# Sequence Determinants of a Minibinder Interface on an FkbM-Domain Methyltransferase

The target was a bacterial methyltransferase FkbM domain-containing protein, and the binder was a 74-residue minibinder.

Target sequence: MIYLGSLYNGYHIPDSFITKESVCYCVGAGADISFDAELKMKYDARIFIFDPTPEGIDHFALVKEYAEKGYLLTIHNVAPYSKGAYTYQLTPEEVQEMTFVEVGVWDQKTTLKFFAPQKDNYISRSVYLFKESGDYLEAPVDRLSNLMKTLGHSAIDLLKLEIEGAEYTVIDTIIEDKLDIKVILVEFDEVHNATDKRFHFRIKKACDKLKNAGYVLVHSTESMKRTFVREDVYEQLQAAYK

Starting binder sequence: EKYRVKVLRVKEKDGKVIVYVQIHPEGDPAYDEVDPSADPEDPDVKLFTHPFVFDGKELTPEESVAEVERLARQ

All structures described here were computed rather than measured, and every statement about binding is likewise a prediction, derived from how favorable the modelled interface looked.

## 1. Round 1: F to G at position 52

The first round made a single swap in the starting binder, F to G at position 52. With G52, the binder appeared to bind the target far less tightly, by prediction, and the starting sequence remained the parent sequence.

F52 sat on the binder's third strand, where its ring packed against H200 and F201 of the target. Glycine has no side chain to fill that space, and the model could no longer place the variant on the target with confidence. The likely reason is the loss of a large aromatic group from a largely nonpolar contact.

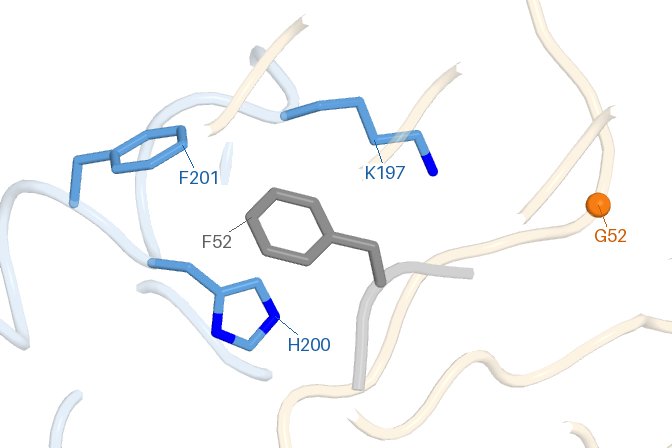
Close-up of F52G, laid onto the earlier design's pose, with the old side chain in gray, the new one in orange and target residues K197, H200 and F201 in blue. Each close-up shows one of several predicted models, with close polar atoms joined by dashes; the text counts only contacts that most of the models share.

## 2. Round 2: R to Q at position 73

The second round swapped R to Q at position 73, near the end of the binder's third helix. The predicted affinity improved over the parent sequence, so Q73 was carried forward.

The contacts did not explain this gain. Neither R73 nor Q73 held a lasting contact with the target, and the only recorded change lay elsewhere: binder residue H50 no longer packed against K204 of the target. The swap removed a positive charge while keeping a polar side chain, but whether that mattered cannot be read from the interface.

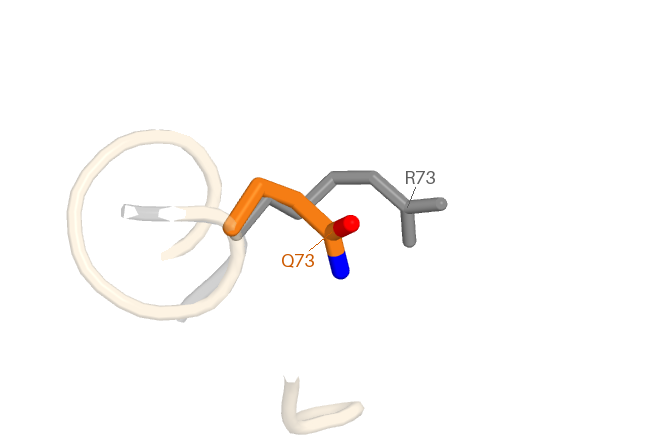
Close-up of R73Q, with no target residue close enough to be drawn.

## 3. Round 3: L to V at position 71

The third round swapped L to V at position 71, also on the third helix. This swap probably impaired binding severely, according to the prediction, and the parent sequence, now carrying Q73, was kept.

L71 had packed against K197, R198 and F201 of the target, and its backbone had formed a hydrogen bond to R198. With valine, no reliable placement on the target was recovered. Valine is also nonpolar but smaller, so the outcome suggests that this site depended on the full size of leucine and not merely on its greasy character.

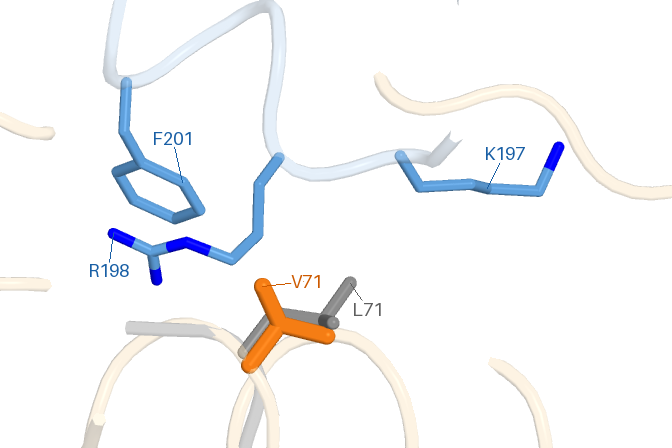
Close-up of L71V, laid onto the earlier design's pose, with target residues K197, R198 and F201.

## 4. Round 4: L to E at position 47

The fourth round swapped L to E at position 47, on the binder's second helix. Once E47 was introduced, the binder was predicted to hold the target far more loosely, and the swap was dropped.

In the parent sequence, the L47 side chain packed against L217, V218, H219 and S220 of the target, while its backbone formed a hydrogen bond to R226. The glutamate variant had no dependable modelled pose. A negative charge was probably a poor substitute for a nonpolar side chain beside L217 and V218.

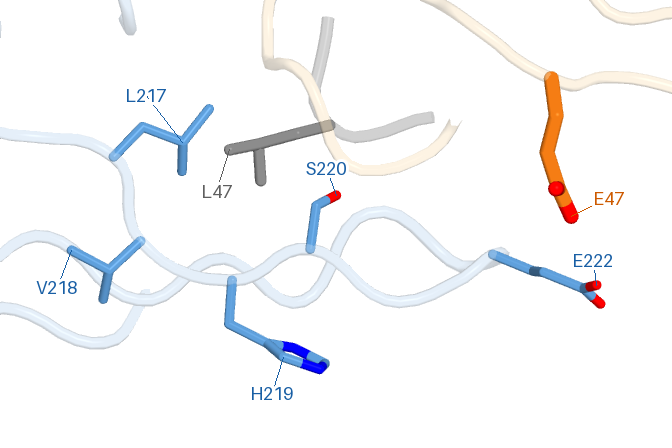
Close-up of L47E, laid onto the earlier design's pose, with target residues L217, V218, H219, S220 and E222.

## 5. Round 5: P to N at position 25

The fifth round swapped P to N at position 25, on the binder's second strand. Predicted affinity was greatly diminished versus the parent sequence, which therefore stayed in place.

P25 lay at the margin of the interface, only lightly touching K204 and D208 of the target; N25 kept just the light touch on D208. The larger changes were remote. The modelled pose shifted, and binder residue L47 lost both its packing against V218 and its backbone hydrogen bond to R226. The damage may therefore have come less from the contacts of residue 25 itself than from the displacement that accompanied the swap.

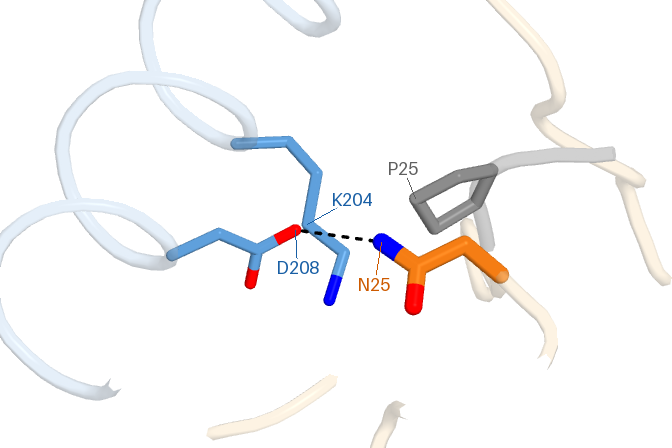
Close-up of P25N, with target residues K204 and D208.

## 6. Round 6: P to Y at position 51

The sixth round swapped P to Y at position 51, on the third strand. With Y51, the binder appeared to bind the target less tightly in the prediction, and proline was retained.

The backbone hydrogen bond from position 51 to H200 of the target survived. Tyrosine even added contacts, packing against E222 and forming a side-chain hydrogen bond to that residue's backbone, while binder residue F48 gained packing against L217. Against these gains, L47 lost its contact with V218. The contact list alone does not account for the decline, but it does show that a longer list need not mean stronger predicted binding.

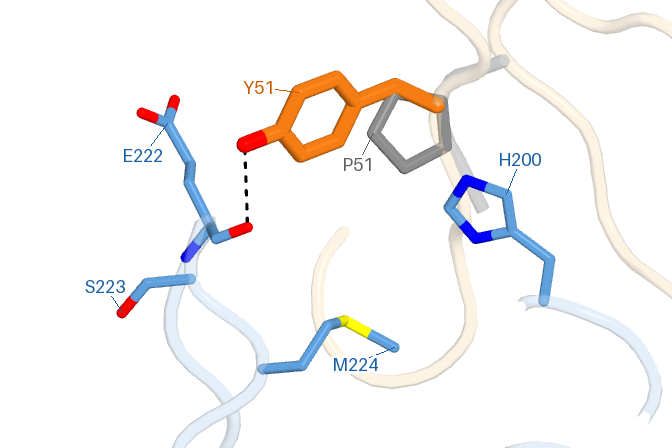
Close-up of P51Y, with target residues H200, E222, S223 and M224.

## 7. Round 7: L to A at position 71

The seventh round returned to position 71 with a swap of L to A. It probably impaired binding, and by a large margin in the prediction, so L71 was kept.

The parent contacts were those seen before: packing against K197, R198 and F201 of the target, and a backbone hydrogen bond to R198. Alanine, smaller still than valine, again left the model without a trustworthy pose. Both shortened side chains failed in the predictions, which is consistent with a need for leucine's bulk here.

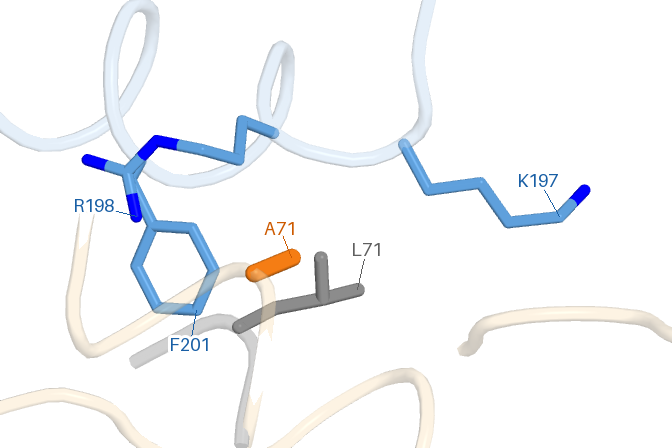
Close-up of L71A, laid onto the earlier design's pose, with target residues K197, R198 and F201.

## 8. Round 8: H to Y at position 50

The eighth round swapped H to Y at position 50, on the third strand. Once Y50 was adopted, the binder was predicted to bind the target more tightly, and the parent sequence now carried both Q73 and Y50.

H50 had packed against H200 and M224 of the target and formed a hydrogen bond to H200. Y50 gave up that bond but packed against H200, I203, K204, M224 and R226, and formed a hydrogen bond to R226. Binder residue F48 also gained packing against L217. The larger aromatic side chain probably helped by covering more of the target surface.

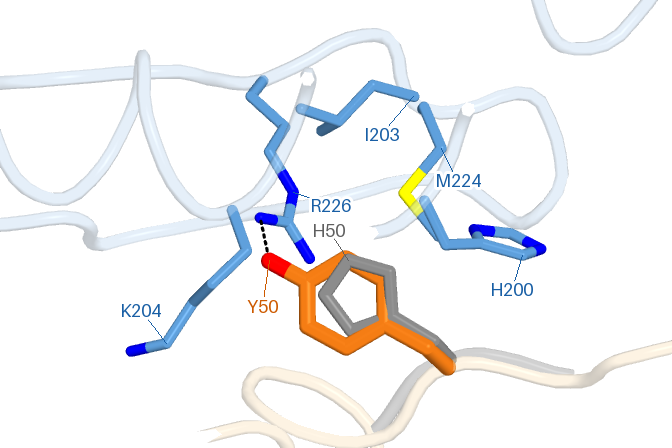
Close-up of H50Y, with target residues H200, I203, K204, M224 and R226.

## 9. Round 9: V to I at position 53

The ninth round swapped V to I at position 53, on the third strand. The predicted affinity was essentially that of the parent sequence, and V53 was left in place.

Both side chains are nonpolar, and both made only a glancing contact with K197 of the target. The additional carbon of isoleucine brought no new recorded contact, which fits the unchanged prediction.

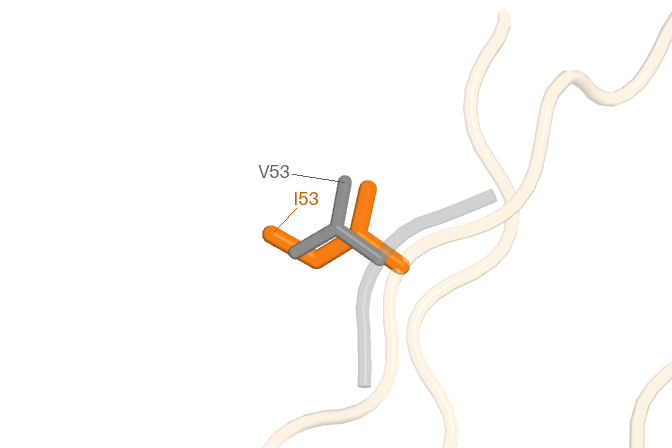
Close-up of V53I, with no target residue close enough to be drawn.

## 10. Round 10: A to R at position 72

The tenth round swapped A to R at position 72, on the third helix. With R72, the binder appeared to bind the target much less tightly, as predicted, and alanine was kept.

A72 had packed against F201 of the target. Arginine is far larger and carries a positive charge, and no confident placement of the variant emerged. A plausible reading is that the small contact with F201 could not accommodate so bulky and charged a side chain.

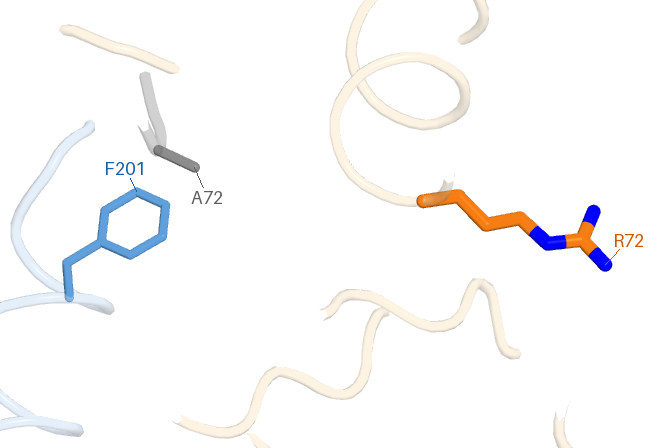
Close-up of A72R, laid onto the earlier design's pose, with target residue F201.

## 11. Round 11: L to A at position 47

The eleventh round swapped L to A at position 47, where glutamate had been tried earlier. The swap probably impaired binding, in the model's estimate, and L47 stayed.

The backbone hydrogen bond to R226 of the target was preserved, but the side-chain packing against L217, V218, H219 and S220 disappeared. Binder residue K46 gained packing against E222, evidently without making up the difference. Because the backbone bond persisted, the lost nonpolar packing is the likelier cause. The decline was plain but smaller than the one predicted for E47.

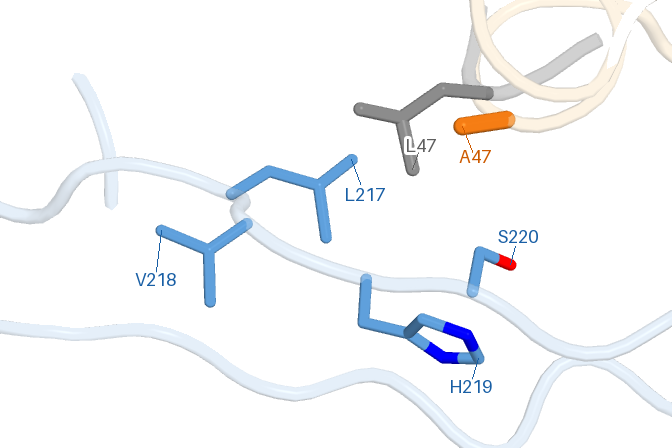
Close-up of L47A, with target residues L217, V218, H219 and S220.

## 12. Round 12: Y to L at position 50

The twelfth round swapped Y to L at position 50. Once L50 was in place, the binder was predicted to bind the target more loosely, and the parent sequence kept its tyrosine.

L50 still packed against H200 and M224 of the target, but the contacts with I203, K204 and R226 were gone, along with the hydrogen bond to R226. Binder residue F48 also lost its packing against L217. Leucine is nonpolar but smaller than tyrosine and lacks a ring, so reduced coverage of the target probably contributed.

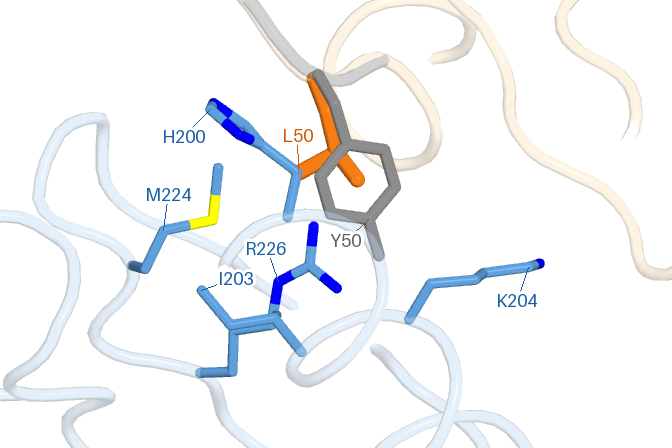
Close-up of Y50L, with target residues H200, I203, K204, M224 and R226.

## 13. Round 13: P to A at position 51

The thirteenth round swapped P to A at position 51. Predicted affinity fell far below that of the parent sequence, and P51 was retained.

By this stage P51 made only slight contact with H200 and M224 of the target. A51 formed a backbone hydrogen bond to H200, yet the modelled pose shifted. The local contacts therefore do not explain the large loss. Proline restricts the backbone more than alanine does, and losing that restraint may have played a part.

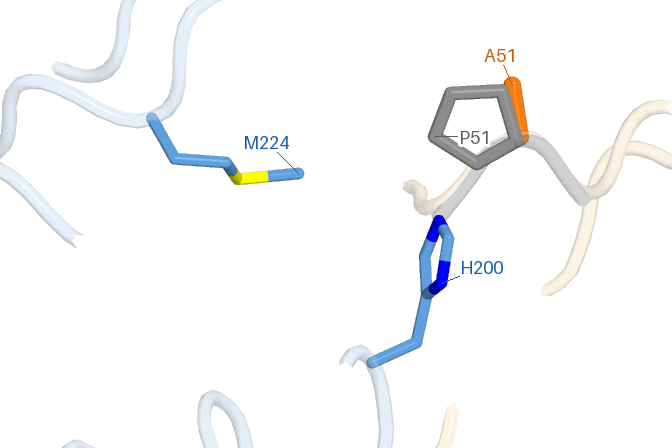
Close-up of P51A, with target residues H200 and M224.

## 14. Round 14: H to Y at position 24

The fourteenth round swapped H to Y at position 24, on the second strand. It probably made no difference to binding, by prediction, and H24 remained.

H24 had brushed against K204 of the target, and Y24 kept no lasting contact. So marginal an interaction was apparently dispensable. The same exchange of histidine for tyrosine had a different predicted effect at position 50, where the side chain lay against several target residues.

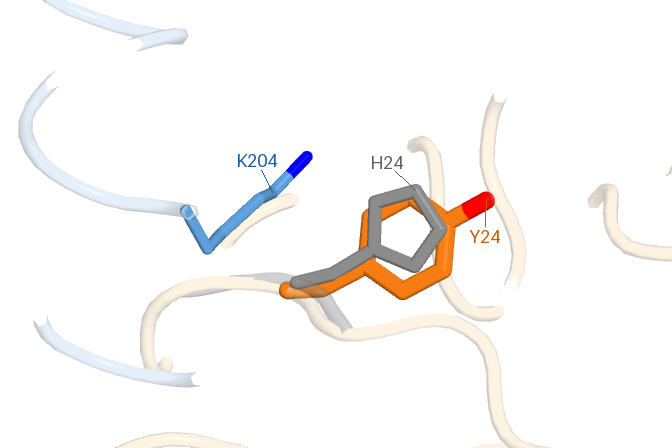
Close-up of H24Y, with target residue K204.

## 15. Round 15: P to A at position 25

The fifteenth round swapped P to A at position 25. With A25, the binder appeared to bind the target less tightly in the prediction, and proline was kept once more.

The light touch of P25 on D208 of the target was lost. Elsewhere, L47 lost its packing against S220, F48 lost its packing against L217, and the negatively charged binder residue E41 came close to E222, which carries the same charge. These remote changes may together have weakened the interface, though their separate effects cannot be distinguished.

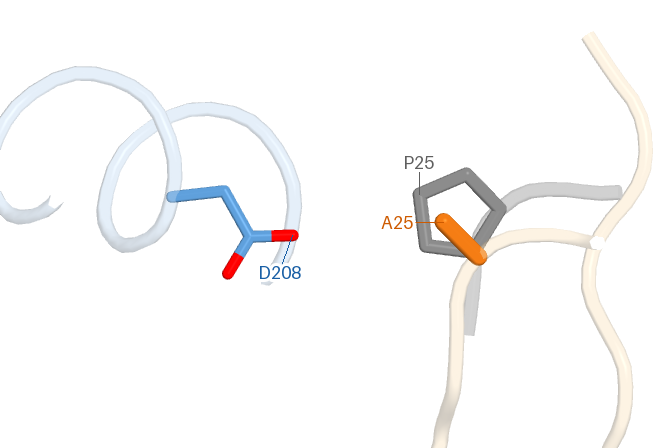
Close-up of P25A, with target residue D208.

## 16. Round 16: Y to F at position 50

The sixteenth round swapped Y to F at position 50. The predicted affinity was retained from the parent sequence, and Y50 was left unchanged.

F50 kept the packing against H200, I203, K204 and M224 of the target but lost both the packing and the hydrogen bond to R226. The prediction held steady regardless, which suggests that the aromatic ring mattered more at this position than the hydroxyl group.

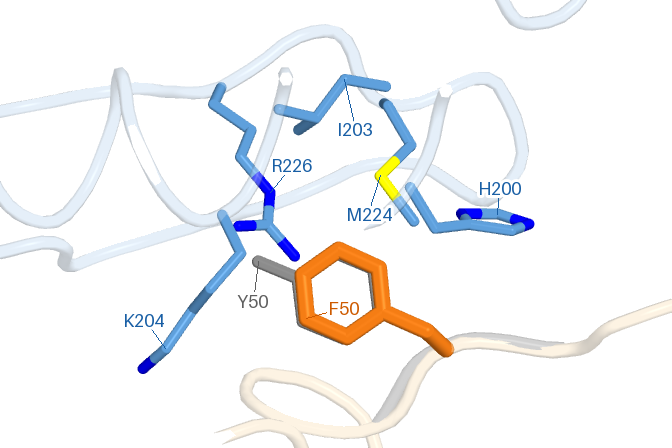
Close-up of Y50F, with target residues H200, I203, K204, M224 and R226.

## 17. The final design

The best design overall was the starting binder with two swaps, R to Q at position 73 and H to Y at position 50. It was predicted to bind far better than the starting sequence, with a confidently modelled interface.

Final binder sequence: EKYRVKVLRVKEKDGKVIVYVQIHPEGDPAYDEVDPSADPEDPDVKLFTYPFVFDGKELTPEESVAEVERLAQQ

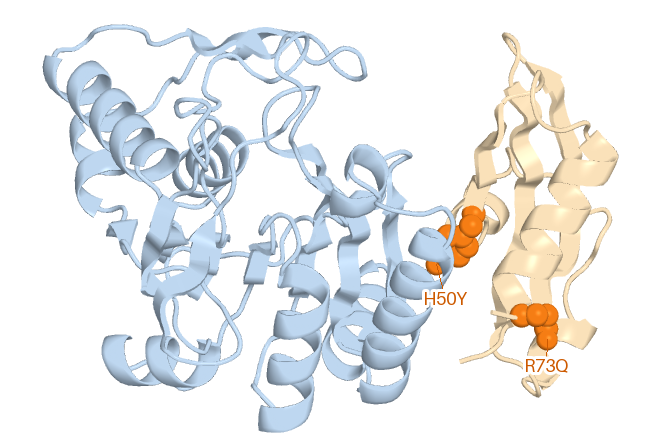
The whole final complex, with the target in pale blue, the binder in pale orange and the side chains that differ from the start as orange spheres.

## 18. What this target wants from a binder

The predictions favored a nonpolar core against F201 of the target, bordered by contacts with its H200 and L217 to S220. On the binder, position 71 favored leucine over both valine and alanine, and position 47 favored leucine over alanine and, more strongly, over glutamate. Position 52 favored phenylalanine over glycine, while position 72 favored a small alanine over arginine.

At position 50, a broad aromatic side chain was favored: tyrosine surpassed histidine and leucine, and phenylalanine matched it. The hydrogen bond to R226 therefore appeared optional.

Prolines 25 and 51 were worth keeping, since both replacements tried at each lowered the prediction, although their direct contacts do not fully explain why. Positions 24 and 53 tolerated the conservative swaps tested. Glutamine at position 73 was favored over arginine for reasons the contacts do not reveal.

Y3, V5 and I23, which also packed against F201, and K46, which formed a salt bridge with E222, were never varied, so their importance remains an inference from the modelled structure. The predictions advise against trimming the nonpolar side chains at positions 47, 52 and 71, against placing charge at positions 47 or 72, and against judging a swap by its number of new contacts alone.